# Fitting a nanobody to a bacterial DUF501 protein

The site on this bacterial DUF501 domain-containing protein mixes aromatic and aliphatic side chains with charged groups and backbone polar atoms. A binder has to cover the greasy parts without leaving the polar ones buried and unpaired. Here the binder is a nanobody, and each round makes substitutions in the best design so far. Every structure is a model, and every effect on binding comes from a calculation rather than a measurement.

Target sequence: MVSEYEMKILAEQLGRLPREVRAIERYCPLGHPQVIRVYPLIGEKPFPTLFWLTCPSLIQQISRLEYQGVIEIVERLVQVDVSFRARYHKDHRTYITERWAELSEDDRRWVEAKGLRLVFMERGIGGVRDWDTVKCLHMHYAHHQARENVIGRWLDDHYAIVECQAKS

Starting nanobody: QVQLVESGGGLVQAGGSLRLSCAASRSSFSLFILGWYRQAPGKQRELVADINPFGNTKYADSVKGRFTIARDNAKNTAYLQMNSLKPEDTAVYYCNARNPYFPGEELWGQGTQVTVSS

Co-folded model of the target and the binder:
């Protein structure tokens, strides 16, 4: 359960109060929230994104990489590197499994009754229907910070992405 | 309830300039990507420029060096400065605001006509 104090910090980080936060999955070294897990159904609308970055510094760094063309680079890797693609597809399957398990039994029944099961079963990380494409880096980096993700690991291997840290 | 309002379109001679504005009526767009798209008759809508909350910008190749996107977060406003206009820039220009971190938070303006005469 996220405290009222932590919700205030998240609201400052995001510029608005986030809805359906289930947990803070990672704190930066200074103790600030960095990744949250959210419920993937908000007000009867599917929200297929399970993990979100909240640290303004990480958001800025990842946004810079997106605008430098890094999405196109990693998408090319998915399309030409068989091993990278296999790991990427496994990340989608793992993410989909966890997202489905996050729903309550009542909400799973509701989703099935409304014909929305395929949104939850086929939309990968970042909402992609085609798992050979990459829509954003933010969702992959959030997943990497909370679990394992090949794109997020690749970003850490190729760029100096820095978490907030205590002064030394 | 939240609406995007475009202004600044019109008729201009080739080589001229226009400045488009897009203002939000209510909410802060501080985490939104703000952008301009255009659609010429018989063509698909295409991205012209966008700008993220941190000032990073992206431009279509056809407008690089001629157009500049800017934002003023205090006014919840995006600007598109269009210089050295060409007849092929003639289109309806649409303002867009989207939040990639909160699905369903995408807004479009009604569009403003830009016509460049030769």
């Amino acid at each position: 359960m996220v405290s009222e104090y932590e919700m205030k910090i998240l609201a400052e980080q995001l510029g608005r109060l986030p809805r359906e936060v289930r947990a803070i999955e990672r704190y930066c070294p200074l103790g600030h929230p960095q990744v949250i897990r959210v419920y993937p159904l908000i007000g009867e609308k599917p929200f297929p994104t399970l993990f979100w970055l909240t640290c303004p510094s990480l958001i800025q760094q990842i946004s810079r990489l997106e605008y430098q063309g890094v999405i196109e680079i990693v998408e090319r890797l998915v399309q030409v590197d068989v091993s990278f693609r296999a790991r990427y597809h496994k990340d989608h399957r793992t993410y989909i499994t966890e997202r489905w398990a996050e729903l309550s039994e009542d909400d799973r029944r509701w989703v099935e009754a409304k014909g929305l099961r395929l949104v939850f079963m086929e939309r990968g990380i970042g909402g992609v229907r085609d798992w050979d494409t990459v829509k954003c880096l933010h969702m992959h980096y959030a997943h990497h910070q909370a679990r394992e993700n090949v794109i997020g690991r690749w970003l850490d291997d190729h760029y100096a992405i820095v978490e907030c840290q205590a002064k030394s | 309830q939240v609406q995007l309002v475009e202004s600044g379109g019109g008729l201009v001679q080739a080589g001229g300039s226009l400045r488009l504005s897009c203002a939000a009526s209510r909410s802060s767009f501080s985490l939104f990507i703000l952008g301009w798209y255009r659609q010429a008759p018989g063509k698909q809508r295409e991205l012209v420029a966008d700008i993220n909350p941190f000032g990073n910008t992206k431009y279509a190749d056809s407008v690089k060096g001629r157009f500049t996107i800017a934002r003023d977060n205090a006014k919840n406003t995006a600007y598109l400065q269009m210089n050295s206009l060409k007849p092929e820039d003639t289109a309806v220009y649409y303002c867009n605001a989207r939040n990639p971190y909160f699905p369903g938070e995408e807004l479009w303006g009604q569009g403003t006509q830009v016509t460049v005469s030769s």

Residues are numbered sequentially along each chain, not by an antibody scheme. At the start, the nanobody's CDR2 gathers Asp50, Asn52, Asn56 and Lys58 around target Tyr67 and lays Phe54 on the same helix. In CDR1, Leu31 rests on target Leu14. In CDR3, Tyr101 meets target Ile59 and His138, Phe102 and Pro103 cover target Trp52, and Glu105 pairs with target Arg16.

## The target's Tyr67 helix and Arg16 loop

Round 1 makes Ile51Gly in CDR2, which is predicted to boost binding. Both residues only graze target Tyr67, but the neighbouring binder Asn52 gains a hydrogen bond to target Ser63. Glycine's backbone freedom may let the loop settle against the helix. Gly51 is carried forward.

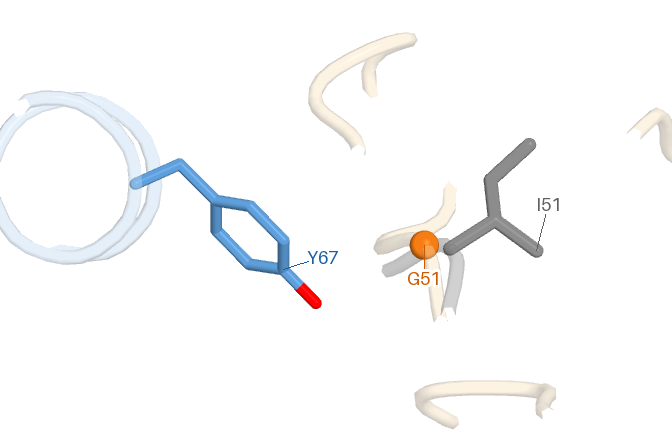
Ile51Gly beside target Tyr67, with the old side chain in gray, the new residue in orange and the target in blue. Only one of the repeated predictions is pictured each time, with dashes for its possible hydrogen bonds; the description keeps to bonds found in a majority of the models.

Round 2, Glu105Phe in CDR3, ranks far lower. Glutamate forms a salt bridge with target Arg16, which a neutral ring cannot do, and the variant has no reliable placement on the target. The charge pair probably helps locate the loop, and Glu105 stays.

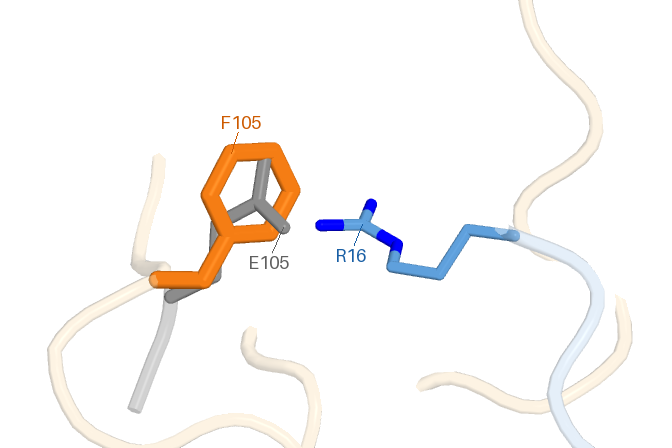
Glu105Phe and target Arg16, with the variant overlaid on the earlier design's pose.

Round 3 combines Ser28Asp in CDR1 with Phe102Met in CDR3 and underperforms in silico. Asp28 brushes target Gly15, where serine had no lasting contact, while methionine touches the same target residues as phenylalanine: Arg16, Pro18 and Trp52. Binder Asn52 also loses a backbone hydrogen bond with target Tyr67. A flexible chain may pack less well than the ring, but the two substitutions cannot be judged separately, and neither is kept.

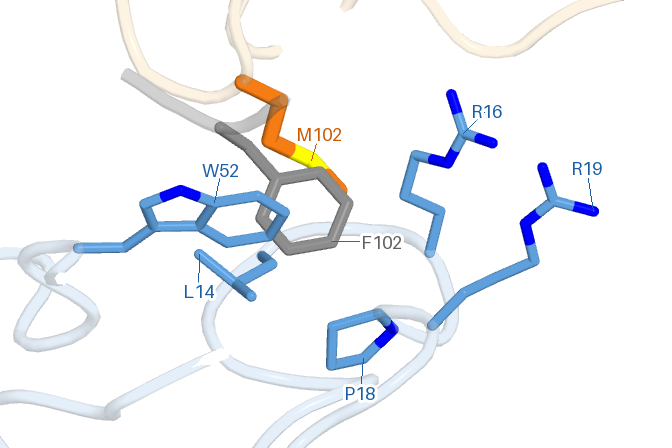
Phe102Met among target Arg16, Pro18 and Trp52.

In round 4, Asn52Lys with Phe54Asn in CDR2 is strongly disfavored by the calculation. Asn52 had hydrogen-bonded to target Ser63 and Tyr67, and Phe54 had covered target Ile59, Gln60 and Ser63. The variant's binding mode is uncertain. Either the long charged chain or the loss of aromatic surface could be responsible, and both original residues remain.

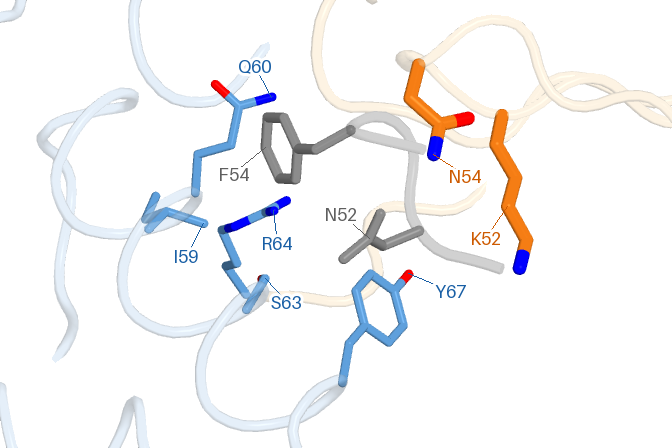
Asn52Lys and Phe54Asn along target Ile59, Gln60, Ser63, Arg64 and Tyr67.

Lys58Val, in round 5, is predicted to diminish binding sharply. This CDR2 lysine lies against target Tyr67, presumably using its long methylene chain. A short, branched valine may not reach the ring, although the new complex is too uncertain to confirm that. Lys58 is retained.

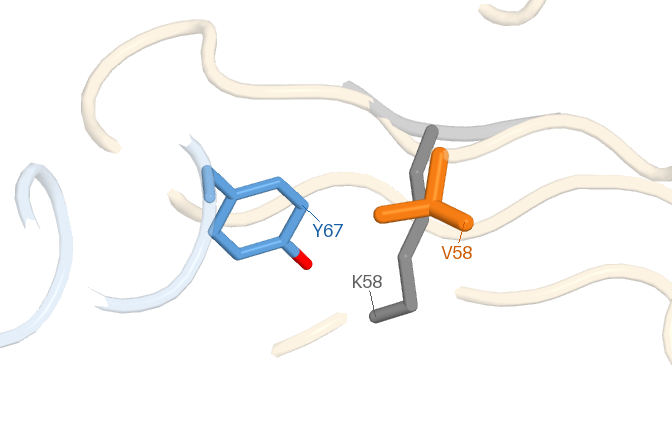
Lys58Val near target Tyr67, with the variant superimposed on the earlier design's pose.

## CDR3 and the surface around target Trp52

Round 6 introduces Tyr101Arg, which outperforms the best design so far in silico. In that design, tyrosine lies against target Ile59 and His138 and hydrogen-bonds to Ser63. Arginine keeps the Ile59 contact, adds target Leu14 and donates a hydrogen bond to the backbone of target Gln13. Its aliphatic stem and polar tip seem to suit this mixed surface, even though binder Leu31 loosens from target Leu14 and binder Pro103 leaves target Phe47. Arg101 is adopted.

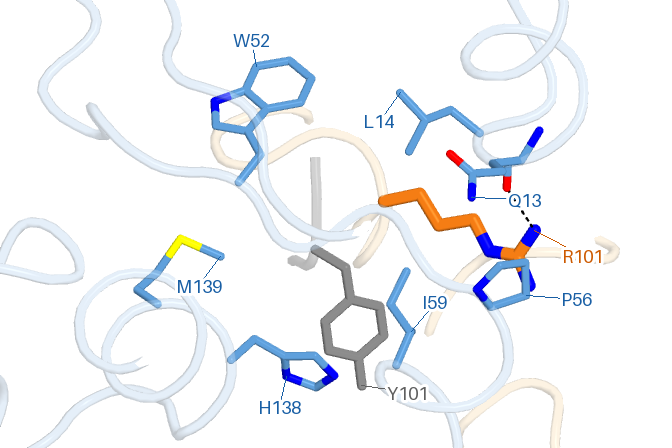
Tyr101Arg with target Gln13, Leu14, Ile59 and His138.

With Gly104Leu, round 7 ranks much lower. Glycine makes no consistent contact, whereas leucine reaches target Phe47 and Pro48, so the contacts alone do not explain the result. Perhaps the loop, as it sits here, takes a side chain only under strain. The substitution is set aside.

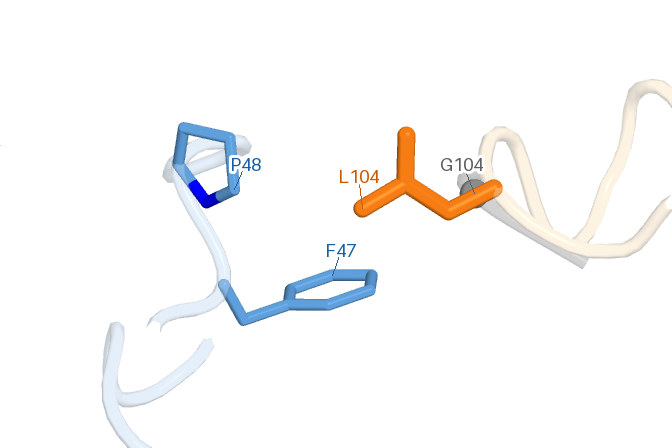
Gly104Leu next to target Phe47 and Pro48.

Round 8 tries Pro103Phe, and the calculation disfavors it. Proline nestles against target Thr49, Trp52 and Met139, while phenylalanine instead meets Pro48, Arg123 and Gly127. Some packing is gained elsewhere, but the hydrogen bonds from binder Asn52 to target Ser63 and from binder Arg101 to target Gln13 disappear. The larger ring appears to disturb the wider interface, and Pro103 stays.

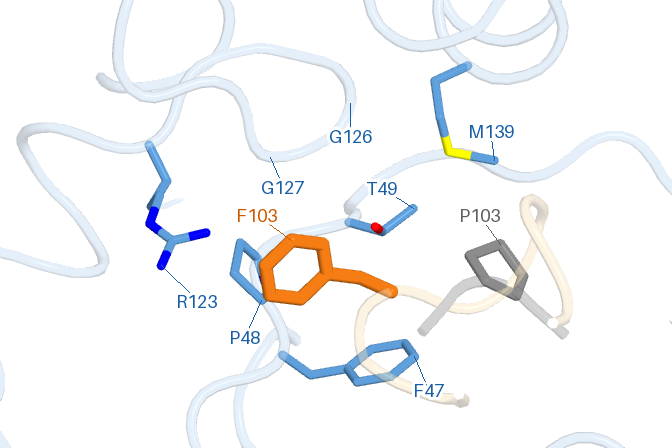
Pro103Phe among target Pro48, Thr49, Arg123, Gly127 and Met139.

Round 9 pairs Leu31Arg in CDR1 with Gly104Leu and underperforms badly in silico. Beforehand, Leu31 only skims target Leu14 and Gly15, and Gly104 has no regular partner. The variant cannot be placed with confidence, so there are no trustworthy new contacts to explain the drop. The pair is discarded.

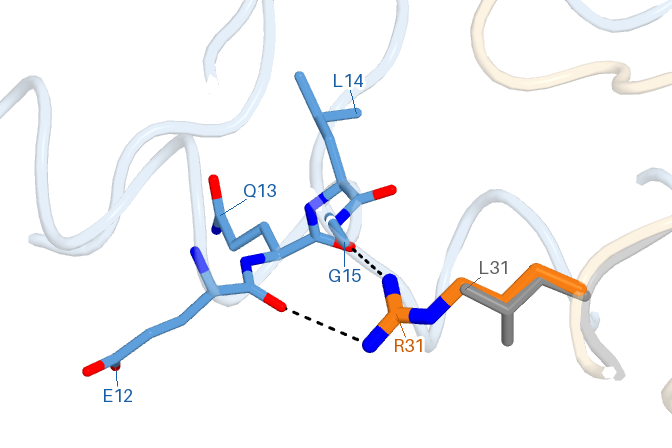
Leu31Arg beside target Glu12, Gln13, Leu14 and Gly15.

Round 10 pairs Arg101Gln with Gly104Leu and is predicted to boost binding. The pose shifts. Gln101 gives up arginine's contacts to lie against target Trp52, Leu53 and His138, with a backbone hydrogen bond to target Thr49 and a further hydrogen bond to the main chain of Leu53. Leu104 rests on target Pro48, binder Pro100 gains target Cys136 and His138, and binder Leu31 returns to target Leu14. Some packing by binder Asp50 and Phe102 is lost.

Since Gly104Leu alone ranks much lower, the shorter glutamine may seat the loop in a way that accommodates leucine. Glutamine is not tested alone, however, so the credit belongs to the pair, and both go forward.

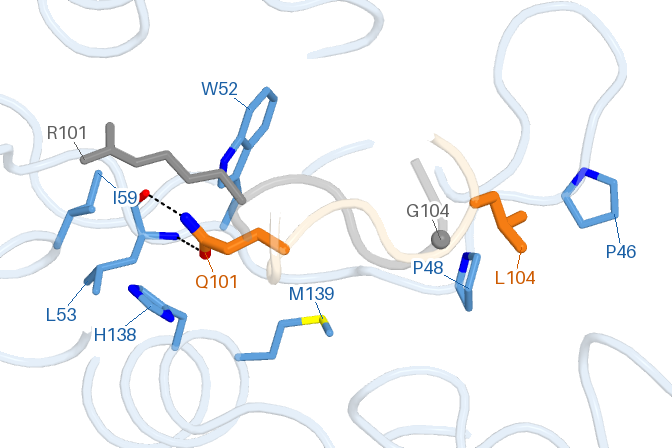
Arg101Gln and Gly104Leu with target Pro48, Trp52, Leu53 and His138, the old binder overlaid on the new pose.

In round 11, Phe54Leu in CDR2 and Pro100Ala in CDR3 together rank far lower. Both trim side chains that touch the target, Phe54 at Ile59, Gln60 and Ser63, and Pro100 at Cys136 and His138. No dependable complex emerges. Lost packing or a floppier CDR3 could account for this, and neither substitution is kept.

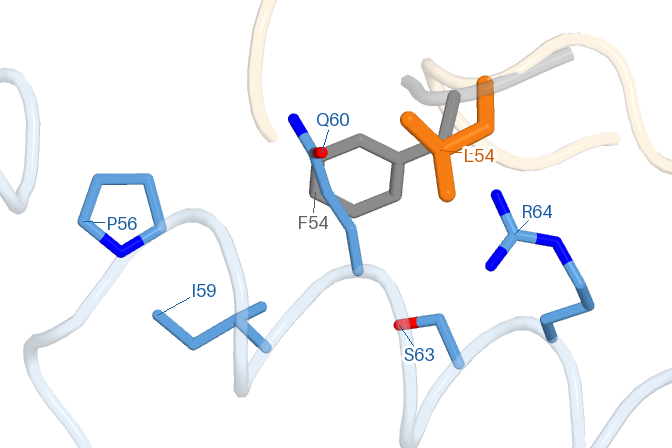
Phe54Leu against target Ile59, Gln60 and Ser63.

Round 12, Gln101Tyr with Phe102Gly, is predicted to diminish binding greatly. Tyrosine contacts target Ile59 and His138 but lacks glutamine's hydrogen bonds. Gly102 makes a backbone hydrogen bond to target Thr49, yet gives up the ring's packing on target Arg16, Phe47 and Trp52. Binder Pro103 picks up Phe47 and Trp52, while binder Pro100 loses target Cys136 and Leu104 loses target Pro48. The repacking apparently cannot make up for the combined losses, so the design is unchanged.

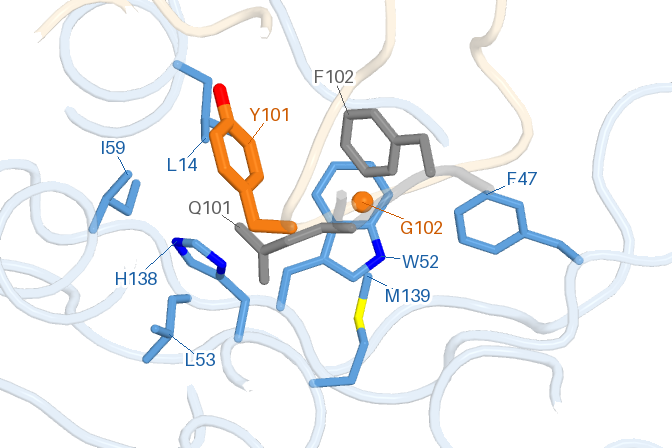
Gln101Tyr and Phe102Gly amid target Phe47, Trp52, Leu53, Ile59 and His138.

## The flanks at target Leu14, Tyr67 and Phe47

Round 13 tests Leu31Arg alone, and it is heavily disfavored by the calculation. Leucine simply leans on target Leu14. Arginine keeps that contact, adds target Gly15 and hydrogen-bonds to the backbone of target Glu12 and Leu14. Meanwhile, binder Gln101 loses its bond to target Thr49 and its packing on Leu53, and binder Pro100 leaves target Cys136. The new CDR1 bonds seem to come at the cost of CDR3's fit. Leu31 remains.

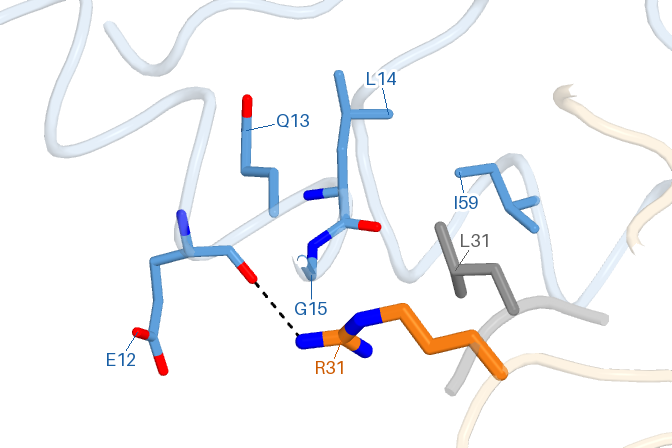
Leu31Arg with target Glu12, Leu14, Gly15 and Ile59.

Asp50Thr in CDR2, the substitution in round 14, underperforms by a wide margin in silico. Aspartate hydrogen-bonds to target Tyr67, and a carboxylate is a good acceptor for a phenolic hydroxyl. Neutral threonine probably cannot reproduce that interaction, and the model settles on no convincing arrangement. Asp50 is retained.

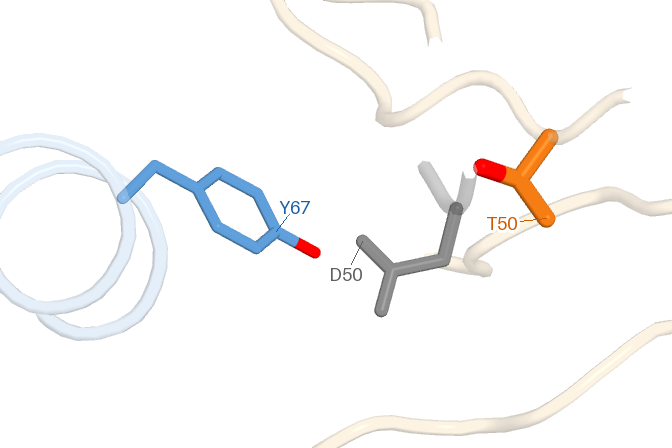
Asp50Thr beside target Tyr67.

Round 15 makes Ser30Ala in CDR1 and ranks about the same. Serine's faint contact with target Leu14 and Gly15 disappears, while binder Leu31 gains target Ile59. The hydroxyl seems to contribute little, and with no clear advantage for alanine, Ser30 stays.

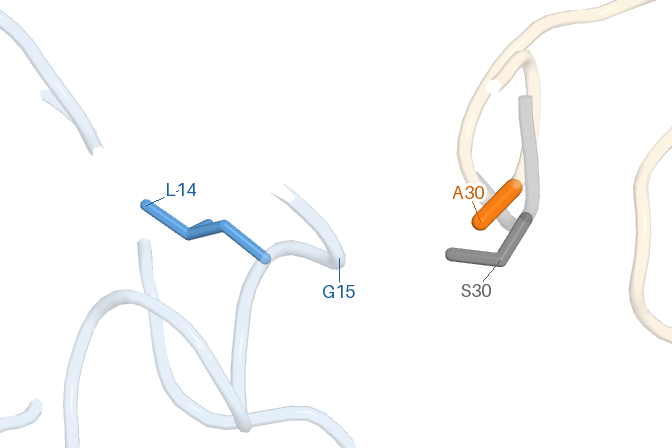
Ser30Ala near target Leu14 and Gly15.

Round 16 combines Ser28Asp with Phe102Leu, and the calculation favors it. Position 28 just brushes target Gly15 before and after. Leu102 keeps the packing on target Phe47 and Trp52 but drops Arg16, and binder Asn52 loses its backbone hydrogen bond with target Tyr67. These contacts do not explain the gain, though leucine may fit the aromatic pair more comfortably. Asp28 also appears in round 3, but in a different background, so neither substitution is isolated. Both are kept.

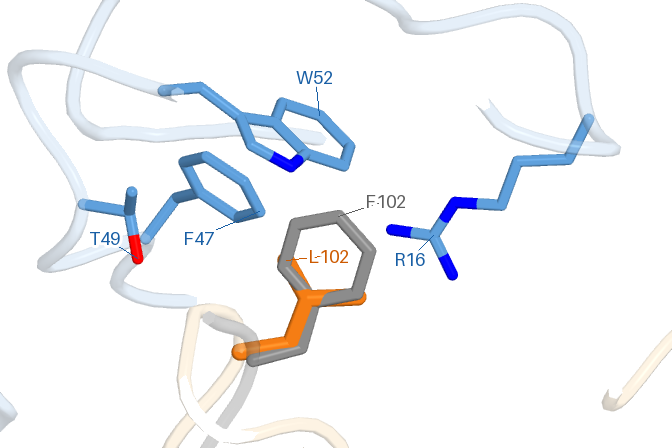
Phe102Leu with target Arg16, Phe47, Thr49 and Trp52.

## The interface as a whole

The best design overall comes from round 16 and ranks far higher than the start, with a confidently predicted interface. It carries Ser28Asp, Ile51Gly, Tyr101Gln, Phe102Leu and Gly104Leu.

Final nanobody: QVQLVESGGGLVQAGGSLRLSCAASRSDFSLFILGWYRQAPGKQRELVADGNPFGNTKYADSVKGRFTIARDNAKNTAYLQMNSLKPEDTAVYYCNARNPQLPLEELWGQGTQVTVSS

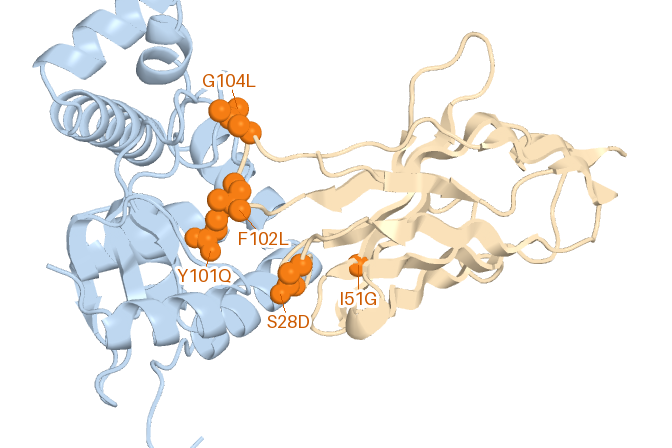
The final complex, with the target in pale blue, the binder in pale orange and the side chains that differ from the start as orange spheres.

On the target's Tyr67 helix, the predictions favor a CDR2 with a carboxylate at 50, a flexible glycine at 51 and a long side chain at 58. They also support keeping the small polar Asn52 and the aromatic Phe54, although those are changed only in pairs.

In CDR3, they favor Pro100 against target Cys136 and His138, and a neutral amide at 101 that reaches the backbone of target Leu53. Position 102 offers a hydrophobic side chain to target Phe47 and Trp52, position 103 stays a compact proline, and an acid at 105 pairs with target Arg16. Leucine at 104, on target Pro48, is favored only alongside Gln101.

The changes to avoid, by these predictions, are removing the acids at 50 and 105, shortening Lys58 to valine, putting a large ring at 103 and replacing Leu31 with arginine. New contacts at one position are worth little if they unseat the rest of the interface.